The binder covers a largely helical surface, together with adjoining loop residues, on a Spo0A C-terminal domain-containing protein from an unclassified Faecalibacterium. It is a 122-residue nanobody, numbered sequentially along its chain rather than by an antibody convention. All structures are modelled, and every effect on binding is a computed judgement of the interface, not a measurement.

Target sequence: MDKKNVLLDILRPFGIVSQYAGCAQLIRAVELTLENPDAIQAVHKQIYAVIAKEYGIQPKSVESNIRTVSAVAWATDPVRLKKVAGFSLHGQPSAVEFIEIFSNYMQRKDMKETVHS

Starting nanobody: QVQLVESGGGLVQAGGSLRLSCAASGRTSSIILLGWFRQAPGKERDIVAAITLIVRKLYYADSVKGRFTISRDNAKNTVYLQMNSLKPEDTAVYYCNAIENDPSRGLLYESWGQGTQVTVSS

In the starting model, CDR1 rests on the target's Tyr20 and Val72, CDR2 on the stretch from Trp74 to Pro78, and CDR3 on Tyr20, Ala21, Arg67, Thr68 and Val72. Replacements are always in the nanobody. Each variant is made from and compared with the current lead, initially the starting design.

## Variant 1: Y59K

Tyr59 in CDR2 hydrogen-bonds to the target's Trp74 and lies against Trp74, Ala75 and Pro78. Y59K is computed to be unfavorable, and the model cannot place the variant reliably. A flexible, charged lysine is probably a poor substitute for a flat ring on this nonpolar patch.

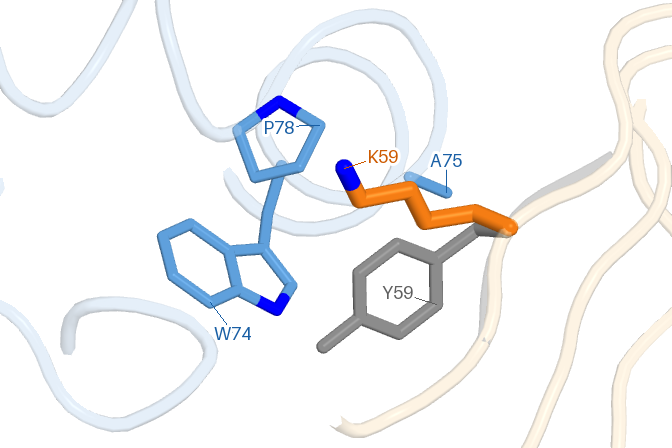
Y59K overlaid on the earlier pose near Trp74, Ala75 and Pro78, with the old side chain gray, the new one orange and target residues blue. Each close-up shows one of several predicted models, with close polar atoms joined by dashes; the text follows the consensus of the predictions, so the two can differ.

## Variant 2: L33S

Leu33 in CDR1 makes hydrophobic contact with the target's Val72. Shortening it to serine is predicted to be harmful and leaves the binding mode uncertain. A small polar side chain would presumably leave the valine poorly covered.

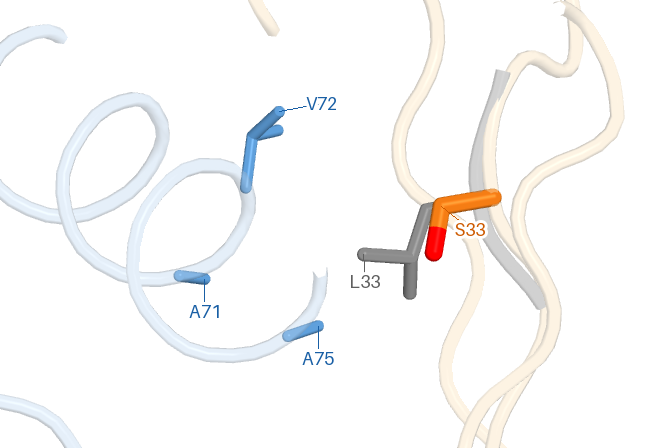
L33S overlaid on the earlier pose, with target Ala71, Val72 and Ala75.

## Variant 3: L33I+E110Y

This variant alters both Leu33, on the target's Val72, and Glu110 in CDR3, which forms a salt bridge with the target's Arg67. The pair is computed to be unfavorable, with no dependable model of the complex. Isoleucine branches closer to the backbone and tyrosine cannot form the salt bridge; either could be responsible.

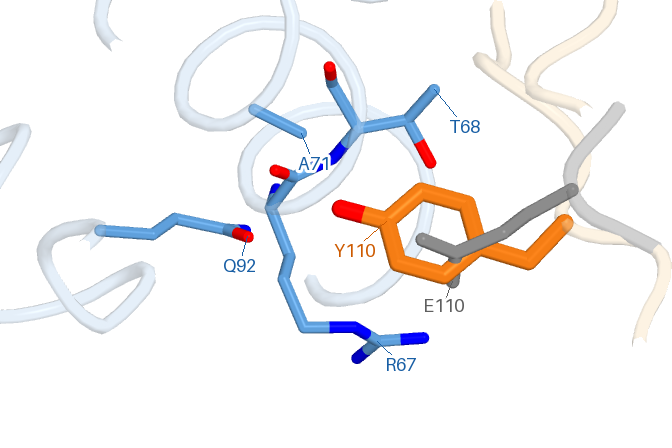
E110Y overlaid on the earlier pose, with target Arg67, Thr68, Ala71 and Gln92.

## Variant 4: I54V+Y59W

Ile54 in CDR2 only grazes the target's Gly15 and Tyr20, while Tyr59 covers Trp74, Ala75 and Pro78. Together the replacements are predicted to be harmful, and no convincing pose emerges. Tryptophan may be too large for the patch, but its effect cannot be separated from that of the valine.

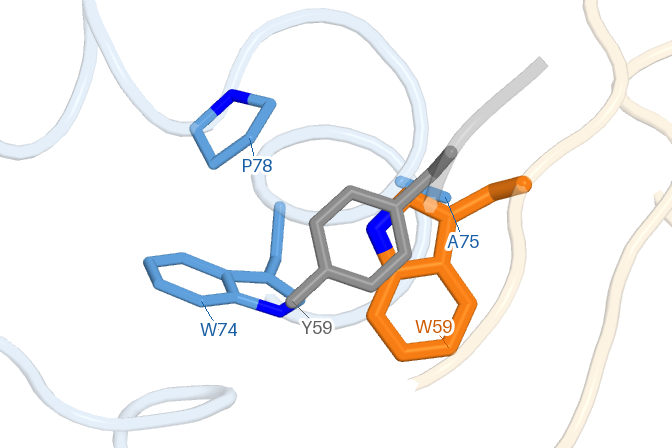
Y59W beside target Trp74, Ala75 and Pro78.

## Variant 5: Y59I+I99G

Here Tyr59, with its ring by the target's Trp74, changes along with Ile99 in CDR3, which lies on the target's Thr68 and Val72. The result is computed to be unfavorable, and the variant's placement is unresolved. Losing a ring and an entire aliphatic side chain likely thins the packing in both places.

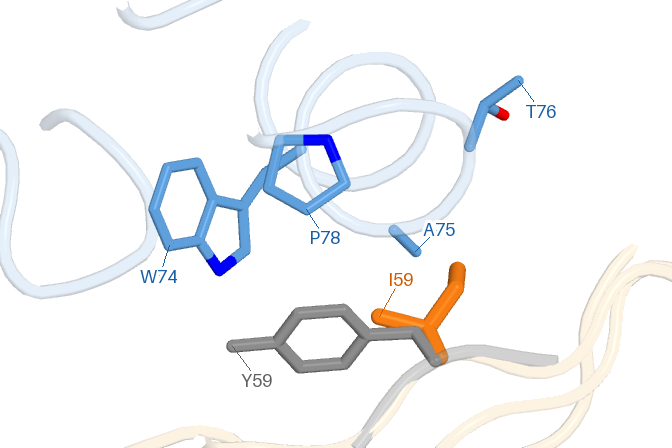
Y59I overlaid on the earlier pose, with target Trp74, Ala75, Thr76 and Pro78.

## Variant 6: L108D

Leu108 in CDR3 sits against the target's Tyr20 and Thr68. Aspartate here is predicted to be harmful, yielding no trustworthy pose. Burying a carboxylate without a compensating charge is costly, which may account for the result.

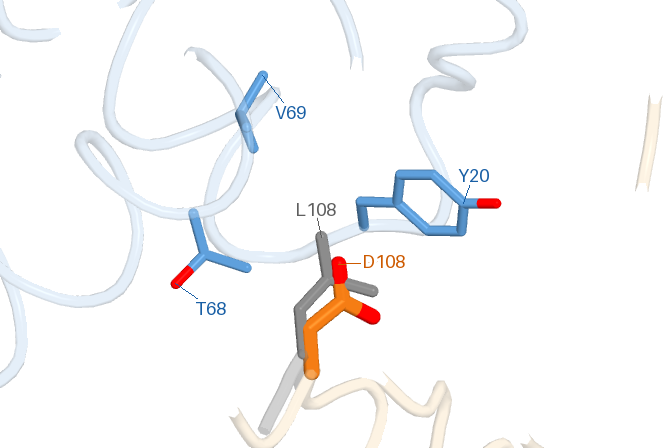
L108D overlaid on the earlier pose, with target Tyr20, Thr68 and Val69.

## Variant 7: Y59D

Aspartate replaces Tyr59 on the target's Trp74, Ala75 and Pro78. This is computed to be unfavorable, and the docking is uncertain. Since lysine also fares poorly, the patch seems to suit a broad nonpolar face better than a charge of either sign.

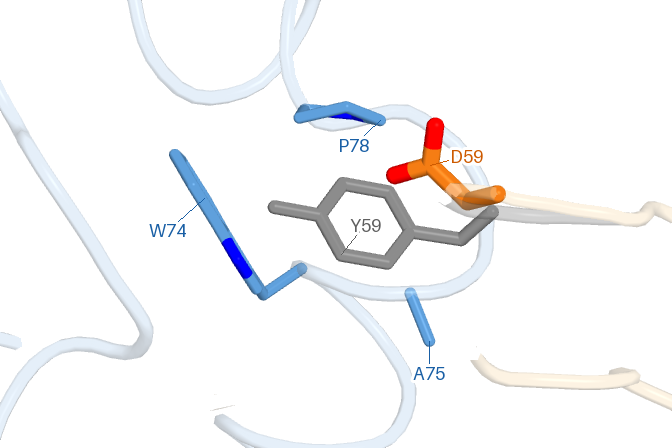
Y59D overlaid on the earlier pose, with target Trp74, Ala75 and Pro78.

## Variant 8: V55Y+L108K

Val55 in CDR2 touches the target's Thr76, and Leu108 touches its Tyr20 and Thr68. The combination is predicted to be harmful, with no well-defined complex. Added bulk at 55 and a long, charged side chain at 108 are both plausible causes.

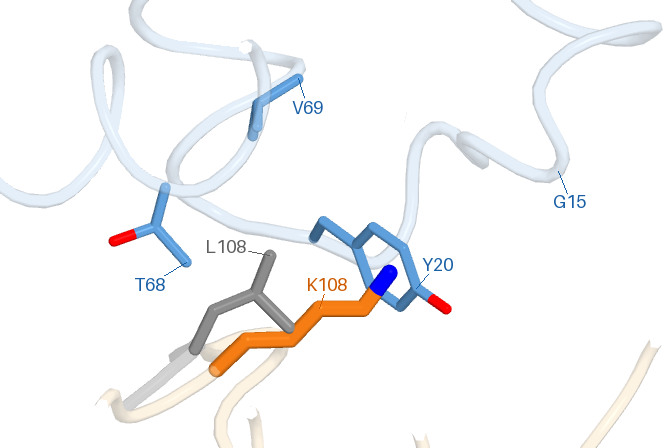
L108K overlaid on the earlier pose, with target Gly15, Tyr20, Thr68 and Val69.

## Variant 9: P103L+G106I

Within CDR3, Pro103 brushes the target's Gln19, and Gly106 forms a main-chain hydrogen bond with the backbone of the target's Ala21. Replacing both is computed to be unfavorable and gives no reliable pose. Proline restricts a backbone and glycine permits unusual angles, so the pair may reshape the loop.

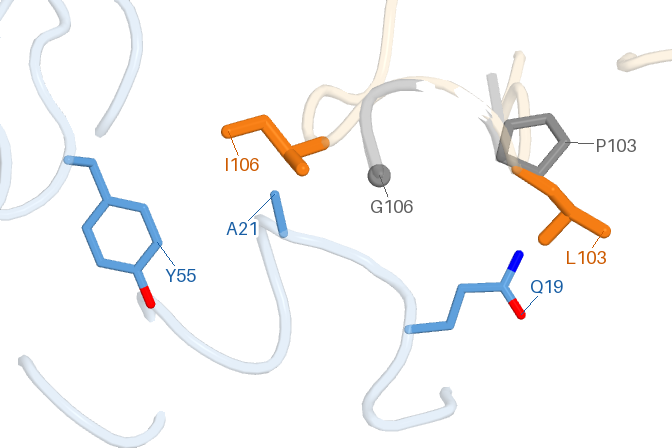
P103L+G106I overlaid on the earlier pose, with the target's Gln19, Ala21 and Tyr55.

## Variant 10: L108N

Asparagine takes the place of Leu108 against the target's Tyr20 and Thr68. The replacement is predicted to be very helpful, and the variant becomes the current lead. Asn108 hydrogen-bonds to the backbone of the target's Gly22, while its own backbone bonds to the target's Asn65. The site apparently rewards a compact, neutral amide, which can donate hydrogen bonds and avoids aspartate's charge.

The rest of the interface adjusts. The nanobody's Asn101 gains a bond to the backbone of Gln19, Ile32 reaches Val72, and Lys57 reaches Thr76. Meanwhile, Ile99 leaves Val72 and Gly106 loses its bond to Ala21.

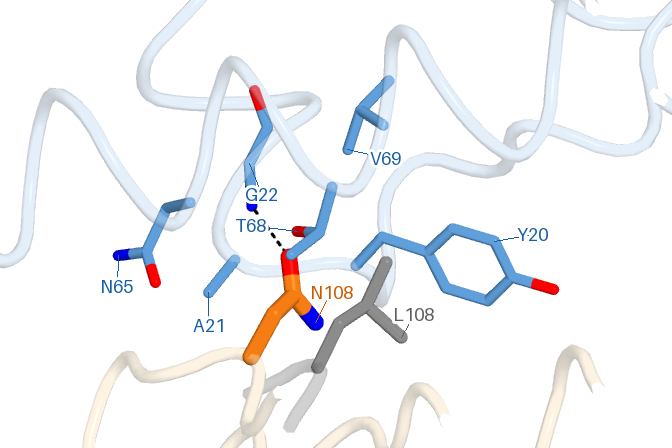
L108N among target Tyr20, Ala21, Gly22, Asn65, Thr68 and Val69.

## Variant 11: Y59F

Phenylalanine removes only the hydroxyl of Tyr59, the residue that hydrogen-bonds to the target's Trp74. It is predicted to be harmless but brings no clear gain, so the current lead stands. The bond disappears while the ring stays on Trp74, Ala75 and Pro78, suggesting that the ring matters more than the hydroxyl. Elsewhere, Val55 meets the target's Gly15 and Glu110 leaves the target's Thr68.

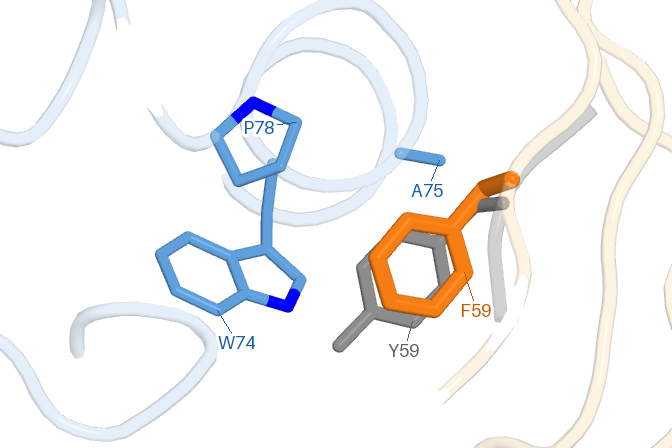
Y59F beside target Trp74, Ala75 and Pro78.

## Variant 12: I54G+Y59F

The same replacement of Tyr59, by the target's Trp74, is paired with removal of the Ile54 side chain, which skims the target's Gly15 and Tyr20. This variant is computed to be favorable and becomes the current lead. Phe59 now lies on Thr76 and Pro78, and Gly54 has only marginal contact with Tyr20. Val55 again gains Gly15, and Glu110 again loses Thr68.

Because Y59F alone is neutral, the gain appears to need I54G, by itself or in combination. Glycine may let CDR2 settle differently, though the contacts do not establish this.

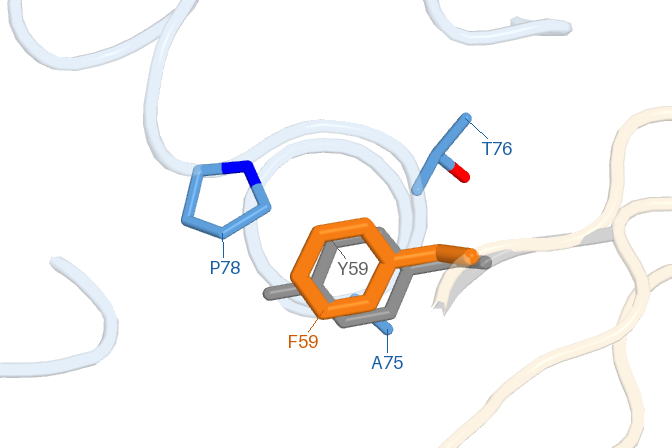
Y59F with the earlier binder overlaid on the new pose, near target Ala75, Thr76 and Pro78.

## Variant 13: I99T+L107N

In the current lead, Ile99 rests on the target's Ala71 and Val72, and Leu107 lightly touches its Ala21, Ser61 and Asn65. Making both polar is predicted to be very harmful, and the model no longer finds a clear pose. Weaker hydrophobic packing at 99 is plausible, but Leu107 might also support the loop.

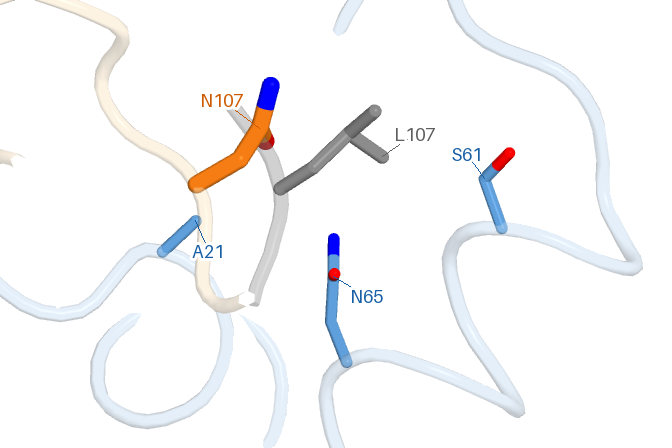
L107N near target Ala21, Ser61 and Asn65.

## Variant 14: N101G

Asn101 in CDR3 lies against the target's Tyr20 and hydrogen-bonds to the backbone of Gln19 and Ala21. Glycine is computed to be strongly unfavorable, leaving the complex poorly defined. Removing the amide and loosening the backbone probably releases CDR3 from this part of the target.

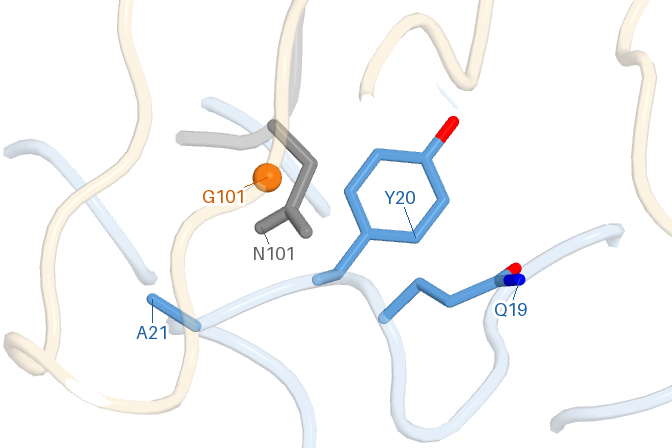
N101G near target Gln19, Tyr20 and Ala21.

## Variant 15: N101R

Arginine is tried in place of Asn101, at the target's Gln19, Tyr20 and Ala21. It is predicted to be very harmful, with no credible placement. Arginine can donate hydrogen bonds but is long and charged. Taken with glycine, this suggests that the site needs the short reach and geometry of the amide.

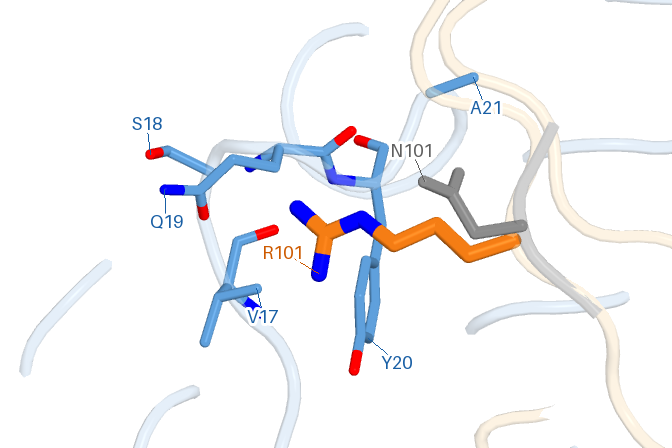
N101R overlaid on the earlier pose, with target Val17, Ser18, Gln19, Tyr20 and Ala21.

## Variant 16: I32V

Ile32 in CDR1 leans on the target's Tyr20, and valine shortens it by one carbon. The effect is computed to be strongly unfavorable. Val32 still touches Tyr20, Asn108 gains a hydrogen bond to the target's Thr68, and Val55 loses the target's Gly15. These modest shifts do not explain so large a penalty.

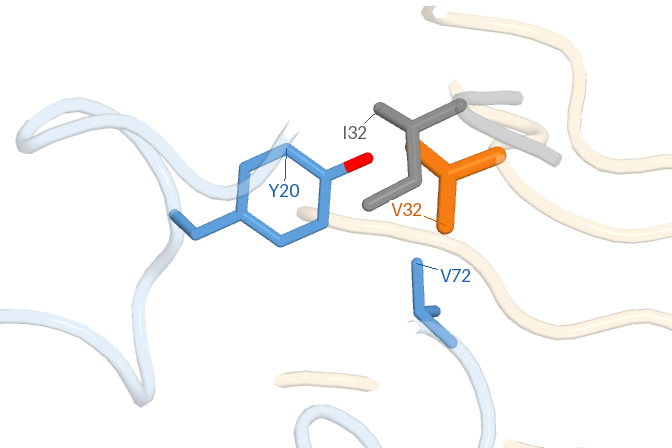
I32V beside target Tyr20 and Val72.

## Variant 17: A50T

Ala50 in CDR2 contacts the target's Ala75. Threonine is predicted to be helpful, and this variant becomes the current lead. Thr50 keeps the contact and adds a hydrogen bond to the backbone of Ala75, probably because a small hydroxyl-bearing side chain can reach it without crowding. The gain comes although Asn101 loses its bond to the target's Gln19 and Glu110 its salt bridge with Arg67.

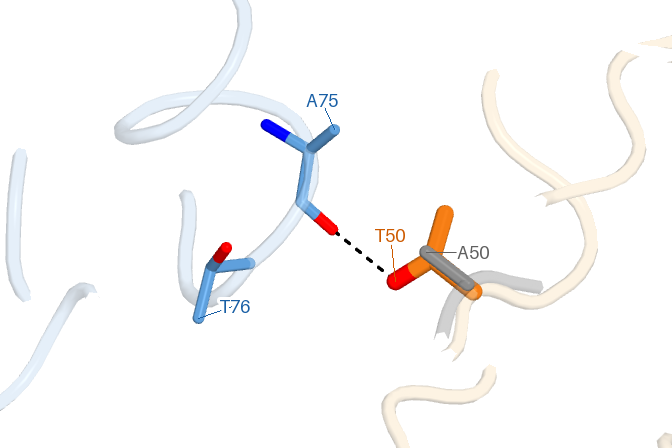
A50T beside target Ala75 and Thr76.

## Variant 18: K57R+N108S

Lys57 in CDR2 forms a salt bridge with the target's Asp77, close to the like-charged Arg80. Asn108 bonds to the target's Gly22 and Asn65 and touches Thr68. The double replacement is computed to be strongly unfavorable.

Arg57 keeps the salt bridge and adds packing and a hydrogen bond at the target's Thr76. Ser108 retains the Asn65 and Thr68 contacts but not the bond to the Gly22 backbone. That loss is the likelier cause, although neither replacement is tested alone.

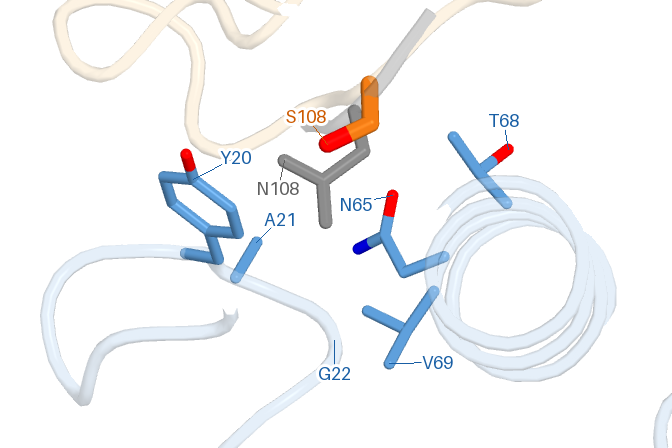
N108S among target Tyr20, Ala21, Gly22, Asn65, Thr68 and Val69.

## Variant 19: L33M+V55L

Leu33 covers the target's Val72 and Ala75, and Val55 touches its Gly15. Exchanging both for longer hydrophobic residues is predicted to make little difference, and the current lead is kept. Met33 extends to Thr76 and Leu55 to Phe14, with their earlier contacts preserved. Lys57 gains a bond to the target's Thr76 backbone, stops packing on Asp77 and moves away from Arg80. The extra contact evidently brings no net computed benefit.

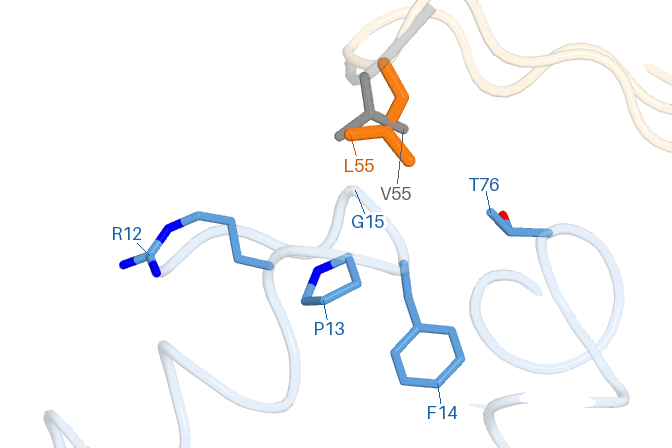
V55L near target Arg12, Pro13, Phe14, Gly15 and Thr76.

## What the target wants from a binder

The best design overall is variant 17, carrying A50T+I54G+Y59F+L108N. Its modelled interface is confident, and its predicted binding is far better than that of the starting nanobody.

Final nanobody: QVQLVESGGGLVQAGGSLRLSCAASGRTSSIILLGWFRQAPGKERDIVATITLGVRKLFYADSVKGRFTISRDNAKNTVYLQMNSLKPEDTAVYYCNAIENDPSRGLNYESWGQGTQVTVSS

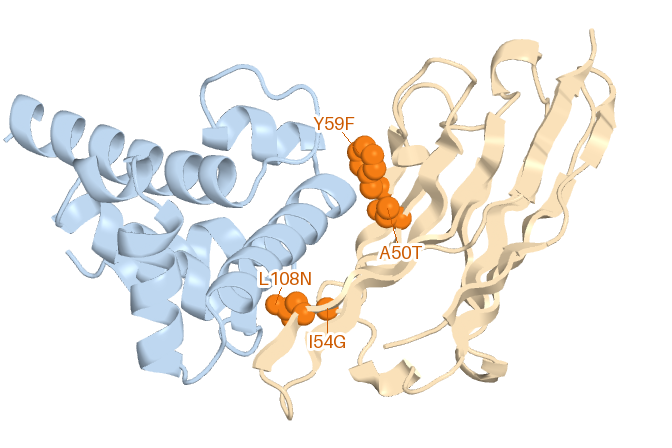
The final complex, with the target pale blue, the binder pale orange and side chains that differ from the start as orange spheres.

The predictions favor short, neutral polar side chains that hydrogen-bond to the target's backbone: Asn108 to Gly22, Asn101 to Ala21 and Thr50 to Ala75. The backbone of binder residues 106 and 108 also engages the target's Asn65.

Around these bonds, they favor nonpolar packing, with Ile32 on the target's Tyr20, Leu33 on Val72 and Ala75, and Ile99 on Ala71 and Val72, although position 99 is only varied in pairs. Position 59 suits phenylalanine or tyrosine beside the target's Pro78, and glycine at 54 is favored alongside Phe59. Methionine at 33 and leucine at 55 are tolerated together. Framework Ile47 on the target's Trp74, Thr52 on Thr76 and Lys57 on Asp77 complete the modelled interface, while the salt bridge to Arg67 appears dispensable.

The predictions argue against charge at 59, aspartate at 108, glycine or arginine at 101, and shortening Ile32 to valine or Leu33 to serine.